The target is the bacterial large ribosomal subunit protein uL22.

Target sequence: MNIKSTQKFVLTSPRKLREVVFMMGKMSPSEAFEMLGYADKRAAEPLRKVIGSAIGNAINLKLDPENLIFKEIQINEGPRLKRWRAGARGRAKPFKRRMSHIRVVLMTKPEAQSTKPEINSKVQNIKYKTSKKKNG

Starting binder sequence: DDDDEDDKGLSLMLKVMRIIQKVKSKSGDYSPAQWFKMAMDAIEEYGDEFGIDPKDGDVSEKKLKKAFKKWLEKKGIDFEFVDDQ

Predicted starting complex, target first:
């Protein structure tokens, strides 16, 4: 059983978010949610909110949050938002803010099957050095 | 684009996450989230003393570790950093 949550148009760099996801490692969804609550609220809230929504969806399905694991955390690049910065002499200076789309998929521990985890855009945050040898 | 306040907060978070991966307790088990909270409390309490501005994305990891160590010592929490062996 897969529990999903998505947040689009997050005003946060995809590269930084992917680094945070990498550093979370094998952290449980409940622990990640708690840790992000202690971080800088402005920086952490988008990821925390997506994780929290996924946990809440699982609770609504009567699942124990402590039995959840991350199946997938997908960080996709969103559109760039044109912004203006105050420059010298009162003039605005243009720049672009990066946006991201965050998708979290949770599953219960018994549903963690032998099938390889699917990372839809990158495989770098999953070790693909498996012992599986598939001959046609 | 490199002056994004959200990126500065994420950089702080990453540095704290890196520090807490190196710490363990001699007599107790603290979760990564608990260690993270302690580090954030240390920044709030001792950040100014060590020249740490949590809203400045260019925070020194060495200063963060020093503030964290001081906070842990003040609270009487036993700790050890695996990279300080």
């Amino acid at each position: 059983m897969n529990i999903k949550s998505t947040q689009k148009f997050v005003l946060t760099s995809p590269r930084k978010l992917r680094e945070v996801v990498f550093m979370m490692g094998k952290m449980s969804p409940s622990e990640a949610f708690e840790m992000l609550g202690y971080a800088d609220k402005r920086a952490a809230e988008p990821l925390r909110k997506v994780i929290g929504s996924a946990i809440g969806n699982a609770i609504n399905l009567k699942l124990d949050p402590e039995n959840l694991i991350f199946k997938e955390i997908q960080i996709n690049e969103g559109p760039r938002l044109k912004r203006w910065r105050a420059g010298a002499r009162g003039r605005a200076k243009p720049f672009k803010r990066r946006m991201s789309h965050i998708r979290v998929v949770l599953m219960t521990k018994p549903e963690a099957q032998s099938t390889k985890p699917e990372i839809n855009s990158k495989v770098q945050n999953i070790k693909y050095k498996t012992s599986k040898k598939k001959n046609g | 684009d490199d002056d994004d306040e959200d990126d500065k907060g994420l950089s702080l978070m990453l540095k704290v996450m890196r520090i807490i991966q190196k710490v363990k307790s001699k007599s107790g088990d603290y979760s990564p989230a608990q260690w993270f909270k302690m580090a954030m409390d240390a920044i709030e309490e001792y950040g100014d003393e060590f020249g740490i501005d949590p809203k400045d994305g260019d925070v020194s990891e060495k200063k963060l570790k020093k503030a964290f160590k001081k906070w842990l010592e003040k609270k009487g929490i036993d700790f050890e950093f695996v990279d300080d062996q």

Nothing here was measured: the structures and the effects on binding are all computed predictions.

The first variant changes the binder's aspartate 1 to asparagine, aspartate 4 to asparagine, glutamate 5 to tyrosine and leucine 10 to arginine. It is predicted to bind far less readily than the starting design, which remains the reference. In the reference, Asp4 and Glu5 form salt bridges with the target's Arg97 and Arg42, and Leu10, also in the first helix, rests against the target's Thr12, Lys16 and Ala43. The variant has no reliable placement. Lost acidic charge and an arginine beside the target's lysine are both plausible causes, but they cannot be separated.

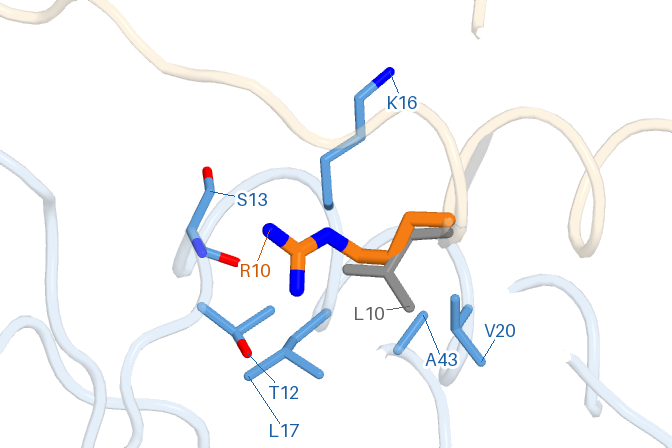
Leucine 10 to arginine, overlaid on the earlier pose near the target's Thr12, Lys16 and Ala43, with the old side chain gray, the new one orange and target residues blue. Throughout, dashed lines are the polar contacts of just the one model drawn; the description keeps to bonds found in a majority of the models.

Alanine 33 to leucine, in the binder's second helix, is a predicted setback. Ala33 lies against the target's Glu34 and Met35 and hydrogen-bonds to Glu31 through its backbone. Leucine touches these residues but loses the bond, and the binder shifts. New salt bridges form elsewhere, while its Ser11 loses a hydrogen bond to the target's Lys16. The larger side chain probably prevents a close approach.

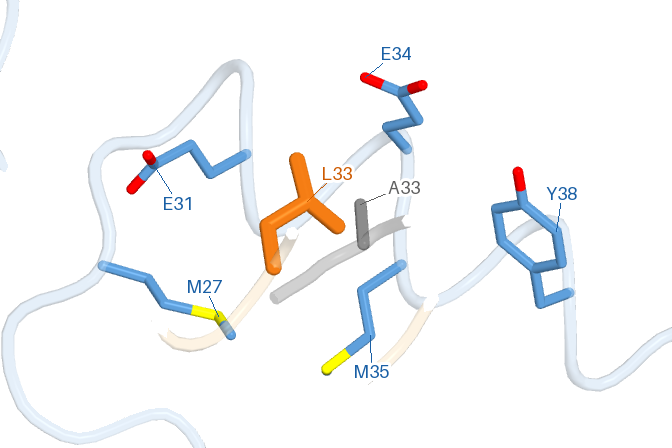
Alanine 33 to leucine, with the target's Glu31, Glu34 and Met35.

The aspartate 1 to serine mutant looks like an improvement in the prediction and becomes the reference. Neither residue makes lasting contact with the target from this position at the tip of the chain, so the contacts do not explain the gain.

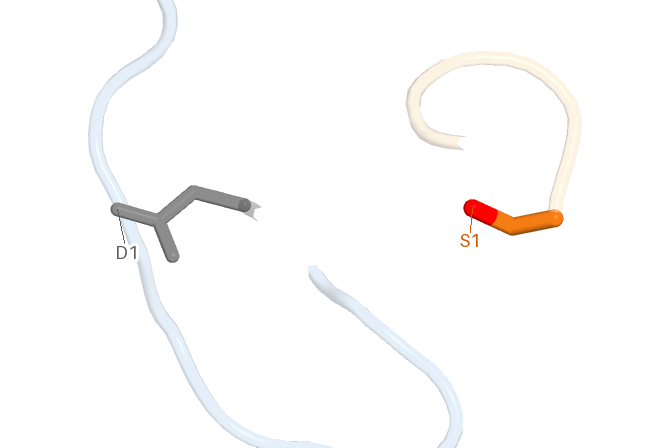
Aspartate 1 to serine, with the old binder overlaid on the new pose and no target residue close enough to draw.

Once aspartate 2 to glutamate and alanine 33 to lysine are made, the modelled interaction is severely undermined. In the reference, the binder's Asp2 pairs with the target's Arg42, and Ala33 sits close against the target's Glu31, Glu34 and Met35. The variant finds no dependable binding position. Glutamate keeps the charge at position 2, so suspicion falls on the long lysine, despite the acidic target residues around it, although neither mutation is tested alone.

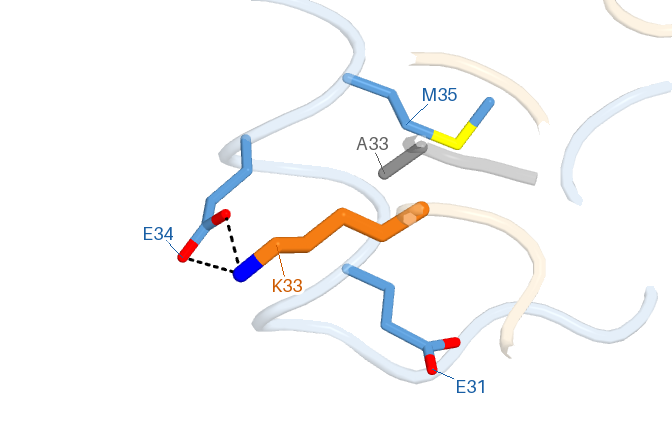
Alanine 33 to lysine, with the target's Glu31, Glu34 and Met35.

With valine 16 to methionine in the first helix and glycine 28 to lysine in the following loop, the binder is expected to bind less readily. Neither position holds a contact with the target before or after. The cost may lie in the binder's own fold, but the interface offers no explanation.

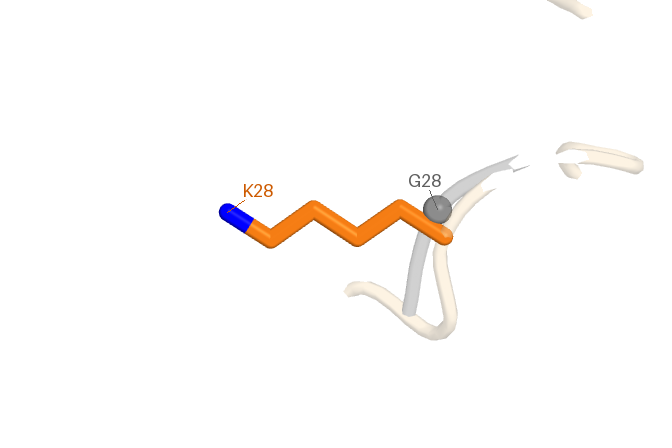
Glycine 28 to lysine, with no target residue near enough to show.

Serine 27 to asparagine is computed to be a roughly neutral change, and the reference stands. Both small polar residues stay clear of the target in this loop. Nearby, the binder's Ser31 loses its hydrogen bond to the target's Glu31, and Ala33 loses its packing against that same residue, at little apparent cost.

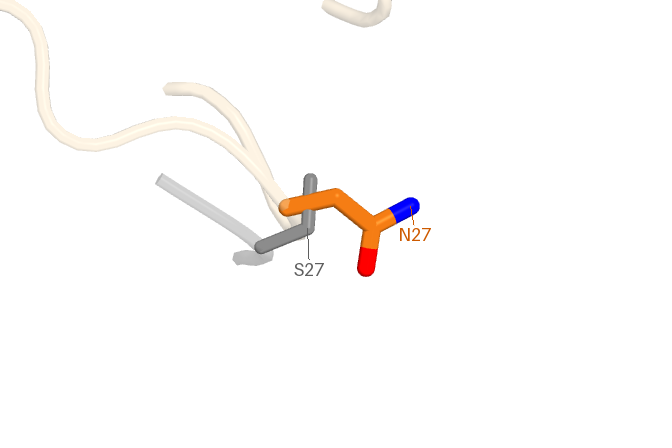
Serine 27 to asparagine, with no target residue within drawing range.

A variant combining glutamate 5 to leucine, aspartate 6 to lysine, methionine 13 to tryptophan and phenylalanine 36 to valine looks like a large step backward in the model. In the reference, Glu5 no longer has a regular partner, while Asp6 pairs with the target's Arg42 and Arg97. The binder's Met13 nestles among the target's Val20, Leu36, Ala39, Ala43 and Ala44, and its Phe36 covers the target's Met35, Tyr38 and Ala39. No trustworthy complex emerges for the variant. Charge reversal, crowding at position 13 and lost hydrophobic surface at position 36 could each contribute.

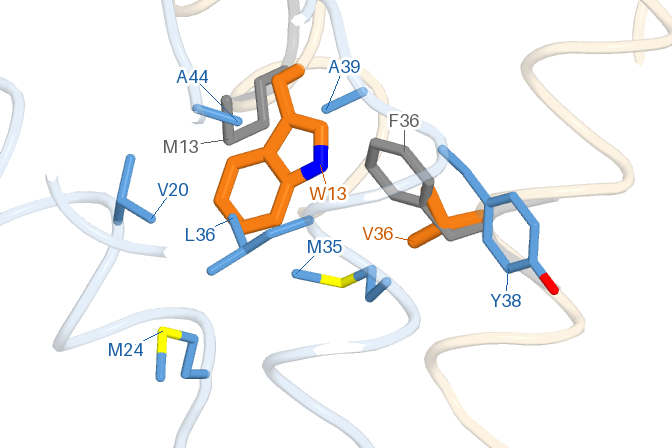
Methionine 13 to tryptophan and phenylalanine 36 to valine, overlaid on the earlier pose with the target's Val20, Met35, Leu36, Tyr38 and Ala39.

Once alanine 33 to glutamate is made, the predicted interaction is greatly weakened. The close fit of Ala33 against the target's Glu31, Glu34 and Met35 gives way to an uncertain placement. This mutation stands alone, so the loss belongs to it. Glutamate probably adds repulsion from the target's acidic side chains to the problem of size suggested by leucine.

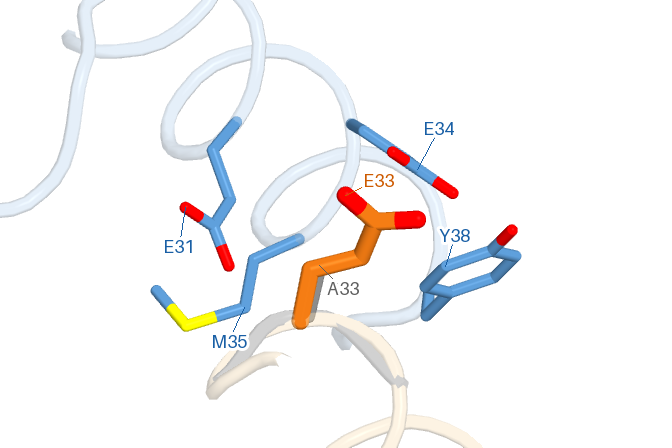
Alanine 33 to glutamate, overlaid on the earlier pose beside the target's Glu31, Glu34 and Met35.

Carrying glutamate 5 to glutamine and aspartate 6 to isoleucine, the binder is predicted to bind more readily, and both mutations enter the reference. Gln5 only grazes the target's Asp40 and Arg42. Ile6 gives up the aspartate's salt bridges and leans instead on the target's Thr12 and Arg42, while farther along the helix the binder's Arg18 gains a salt bridge to the target's Glu19. An arginine offers a nonpolar stem as well as a charge, which may suit isoleucine, but the credit belongs to the pair of mutations.

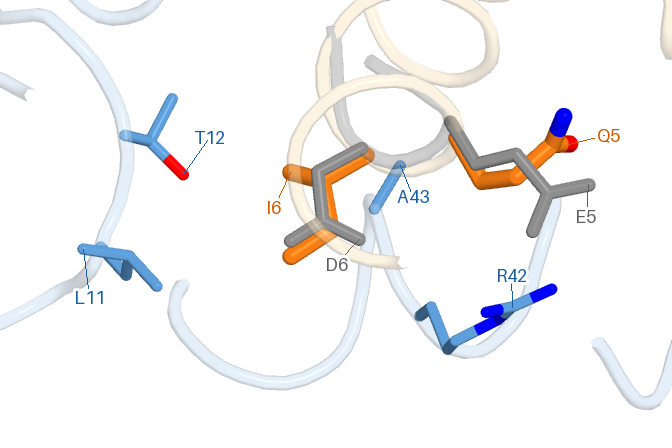
Aspartate 6 to isoleucine and glutamate 5 to glutamine, with the old binder overlaid on the new pose near the target's Thr12, Arg42 and Ala43.

Together, leucine 10 to aspartate, arginine 18 to asparagine, proline 32 to arginine and lysine 37 to leucine amount to a major predicted setback. In the reference, Leu10 meets the target's Thr12, Lys16, Val20 and Ala43, and Arg18 pairs with the target's Glu19. In the binder's second helix, Pro32 and Lys37 touch the target's Glu31 and Tyr38, respectively. The variant cannot be placed with any assurance. Burying an aspartate where leucine sat is likely to be costly, though the other mutations may share the blame.

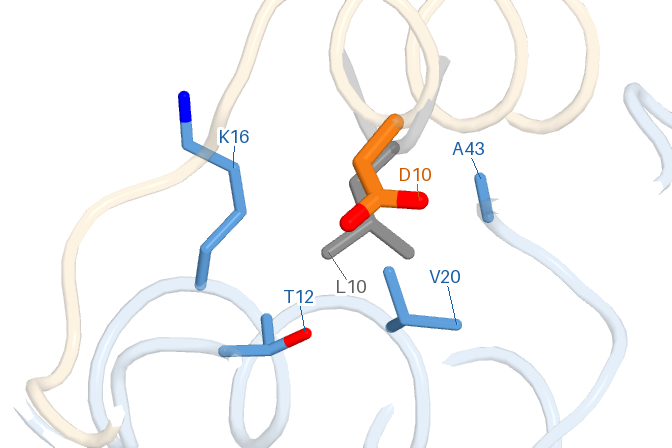
Leucine 10 to aspartate, overlaid on the earlier pose among the target's Thr12, Lys16, Val20 and Ala43.

The mutant with lysine 37 to phenylalanine and lysine 55 to glutamine looks much worse in the computation. The binder's Lys37 lies along the target's Tyr38, whereas Lys55 sits in a loop without a target partner. Phenylalanine might seem a natural match for a tyrosine ring, yet no well-defined complex results. The flexible lysine may fit where a rigid ring does not, but an indirect effect from position 55 cannot be excluded.

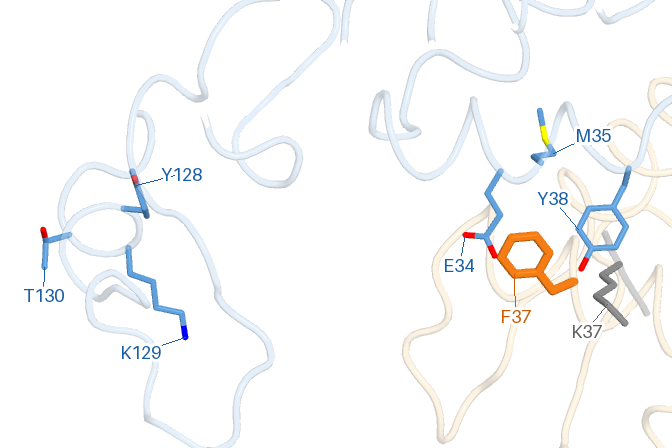
Lysine 37 to phenylalanine, with the target's Glu34, Met35, Tyr38 and Tyr128.

Once alanine 33 to glycine and proline 54 to glycine are made, the expected interaction is badly eroded. Ala33 loses the methyl group that faces the target's Glu34 and Met35, while Pro54 is a loop residue with no regular target contact. The variant's position on the target is unresolved. Both glycines may loosen the binder, so the result only suggests that position 33 can be too small as well as too large.

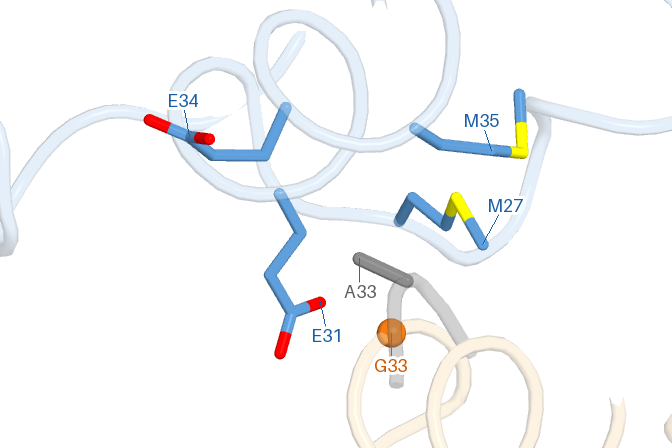
Alanine 33 to glycine, with the target's Met27, Glu31, Glu34 and Met35.

With methionine 13 to lysine, the binder is predicted to bind far less readily. Met13 reaches the target's Leu36, Ala43 and Ala44 in the reference, and the lysine variant has no credible docking position. The two side chains are similar in length and flexibility, which points to the cost of burying a charge in this hydrophobic patch.

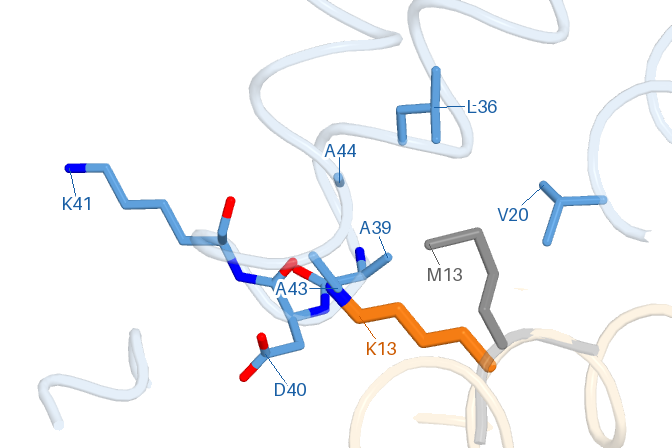
Methionine 13 to lysine, overlaid on the earlier pose with the target's Val20, Leu36, Ala43 and Ala44.

Isoleucine 6 to alanine comes out as an essentially neutral change in the model, and isoleucine is retained. Alanine still touches the target's Arg42 but no longer reaches Thr12, while the binder's Met13 gains contact with the target's Val20. The bulk of isoleucine therefore seems dispensable, and the earlier gain at positions 5 and 6 may owe more to the removal of acidic groups.

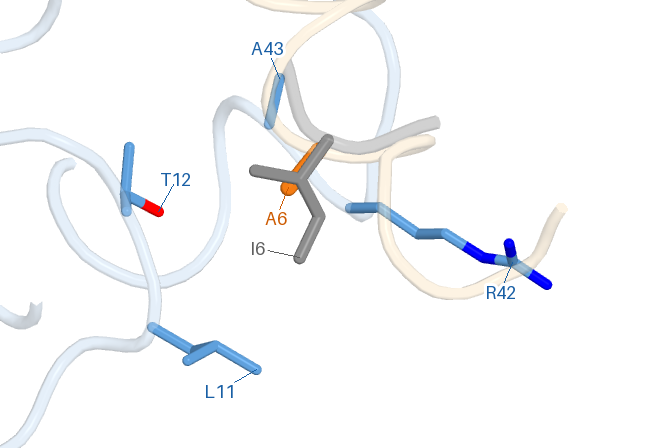
Isoleucine 6 to alanine, with the target's Leu11, Thr12, Arg42 and Ala43.

Pairing leucine 10 to glutamate with methionine 38 to leucine looks like a long step backward in predicted binding. The binder's Met38 has no lasting target contact, whereas Leu10 fills the space among the target's Thr12, Lys16, Val20 and Ala43. The variant settles into no convincing arrangement. Charges of either sign at position 10 have now accompanied large losses, always alongside other mutations, suggesting that the site needs a nonpolar side chain despite the neighboring lysine.

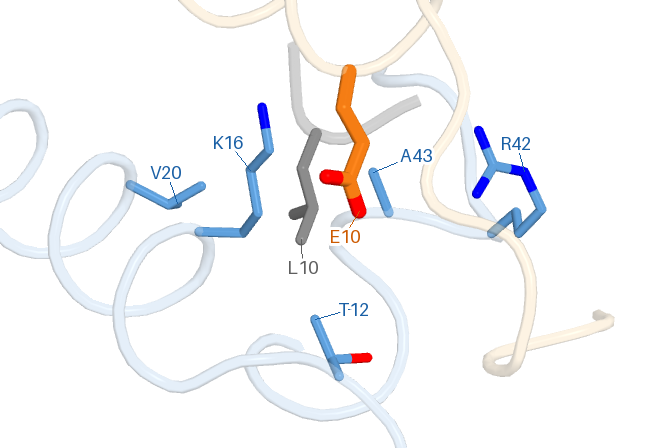
Leucine 10 to glutamate, with the target's Thr12, Lys16, Val20 and Ala43.

Once methionine 17 to tryptophan, valine 23 to leucine, proline 32 to phenylalanine and methionine 38 to alanine are made, the modelled interaction is sharply weakened. The binder adopts a different orientation. Where Met17 lay among the target's Met23, Met24 and Met35, Trp17 meets Lys26 and Met27 and hydrogen-bonds to Glu31. The binder's Phe32 touches the target's Glu34 as well as the proline's partner, Glu31, while binder positions 23 and 38 stay out of contact. Tryptophan may be too bulky for the methionine cluster, although its effect is not isolated.

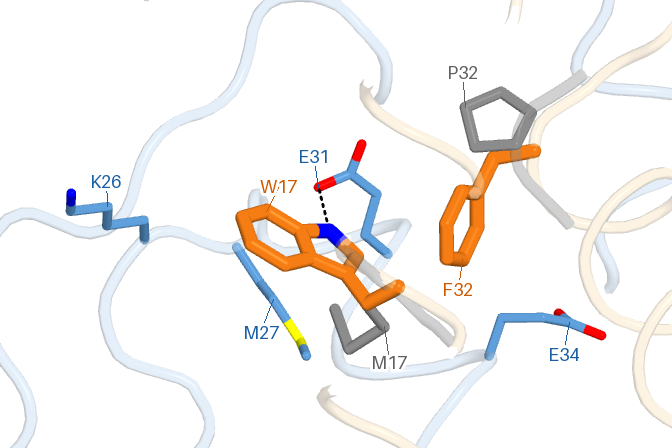
Methionine 17 to tryptophan and proline 32 to phenylalanine, with the old binder overlaid on the new pose near the target's Lys26, Met27, Glu31 and Glu34.

With aspartate 3 to glutamate, glycine 9 to alanine, leucine 14 to isoleucine and glutamate 80 to isoleucine, the binder is expected to bind more readily, and all four are carried forward. Glu3 keeps the salt bridge to the target's Arg83 and still touches Arg97, but loses the ionic pairing with Arg97 and the contact with Leu11. Ala9 rests against the target's Asp40, which glycine only brushed, and may also steady the helix. Ile14 keeps the leucine's contacts with the target's Glu19 and Val20, and position 80 remains off the interface. Elsewhere, the binder's Gln21 gains a hydrogen bond to the backbone of the target's Met23. No single mutation can claim the gain.

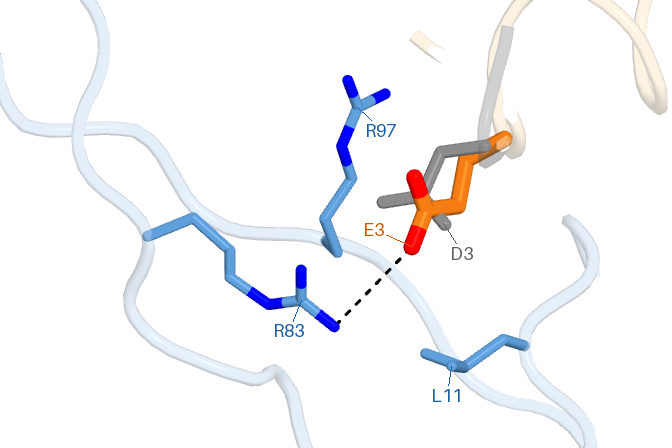
Aspartate 3 to glutamate, with the target's Leu11, Arg83 and Arg97.

This variant is the best overall, predicted to bind far better than the starting design and with a well-defined interface. It carries Ser1, Glu3, Gln5, Ile6, Ala9, Ile14 and Ile80.

Final binder sequence: SDEDQIDKALSLMIKVMRIIQKVKSKSGDYSPAQWFKMAMDAIEEYGDEFGIDPKDGDVSEKKLKKAFKKWLEKKGIDFIFVDDQ

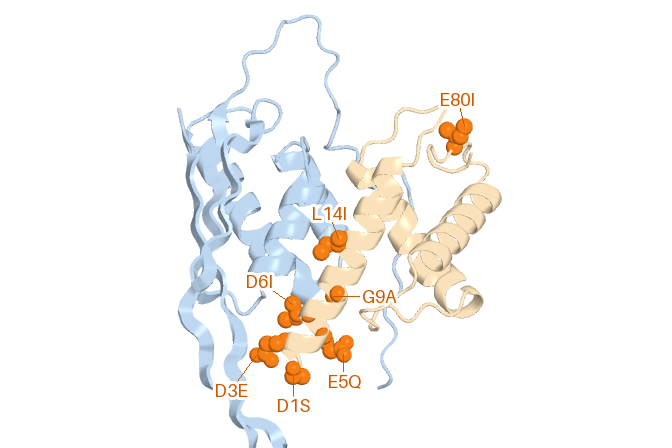
The final complex, with the target pale blue, the binder pale orange and the side chains that differ from the start as orange spheres.

The predictions favor a binder that lays nonpolar side chains across the target's helices. Leu10, Met13, Ile14 and Met17 of the binder cover the surface around the target's Val20, Met23, Met24, Leu36 and Ala43, and its Phe36 extends that cover to the target's Met35, Tyr38 and Ala39. Lysine at position 13 is strongly disfavored on its own. Charges at position 10, tryptophan at 13 or 17, valine at 36 and phenylalanine at 37 also appear best avoided, though that evidence comes from combined mutations. At position 33, close against the target's Glu31, Glu34 and Met35, alanine is preferred to every larger, charged or smaller replacement tried.

Around this core, the favored design keeps acidic residues at positions 2, 3 and 4 to meet the target's Arg42, Arg83 and Arg97. More negative charge is not necessarily better, since the predictions prefer uncharged residues at positions 5 and 6 taken together, with either isoleucine or alanine serving at 6. At the rim, the binder's Ser11, Gln21 and Ser31 offer hydrogen bonds to the target's Lys16, Met23 backbone and Glu31, and its Lys37 lies along the target's Tyr38.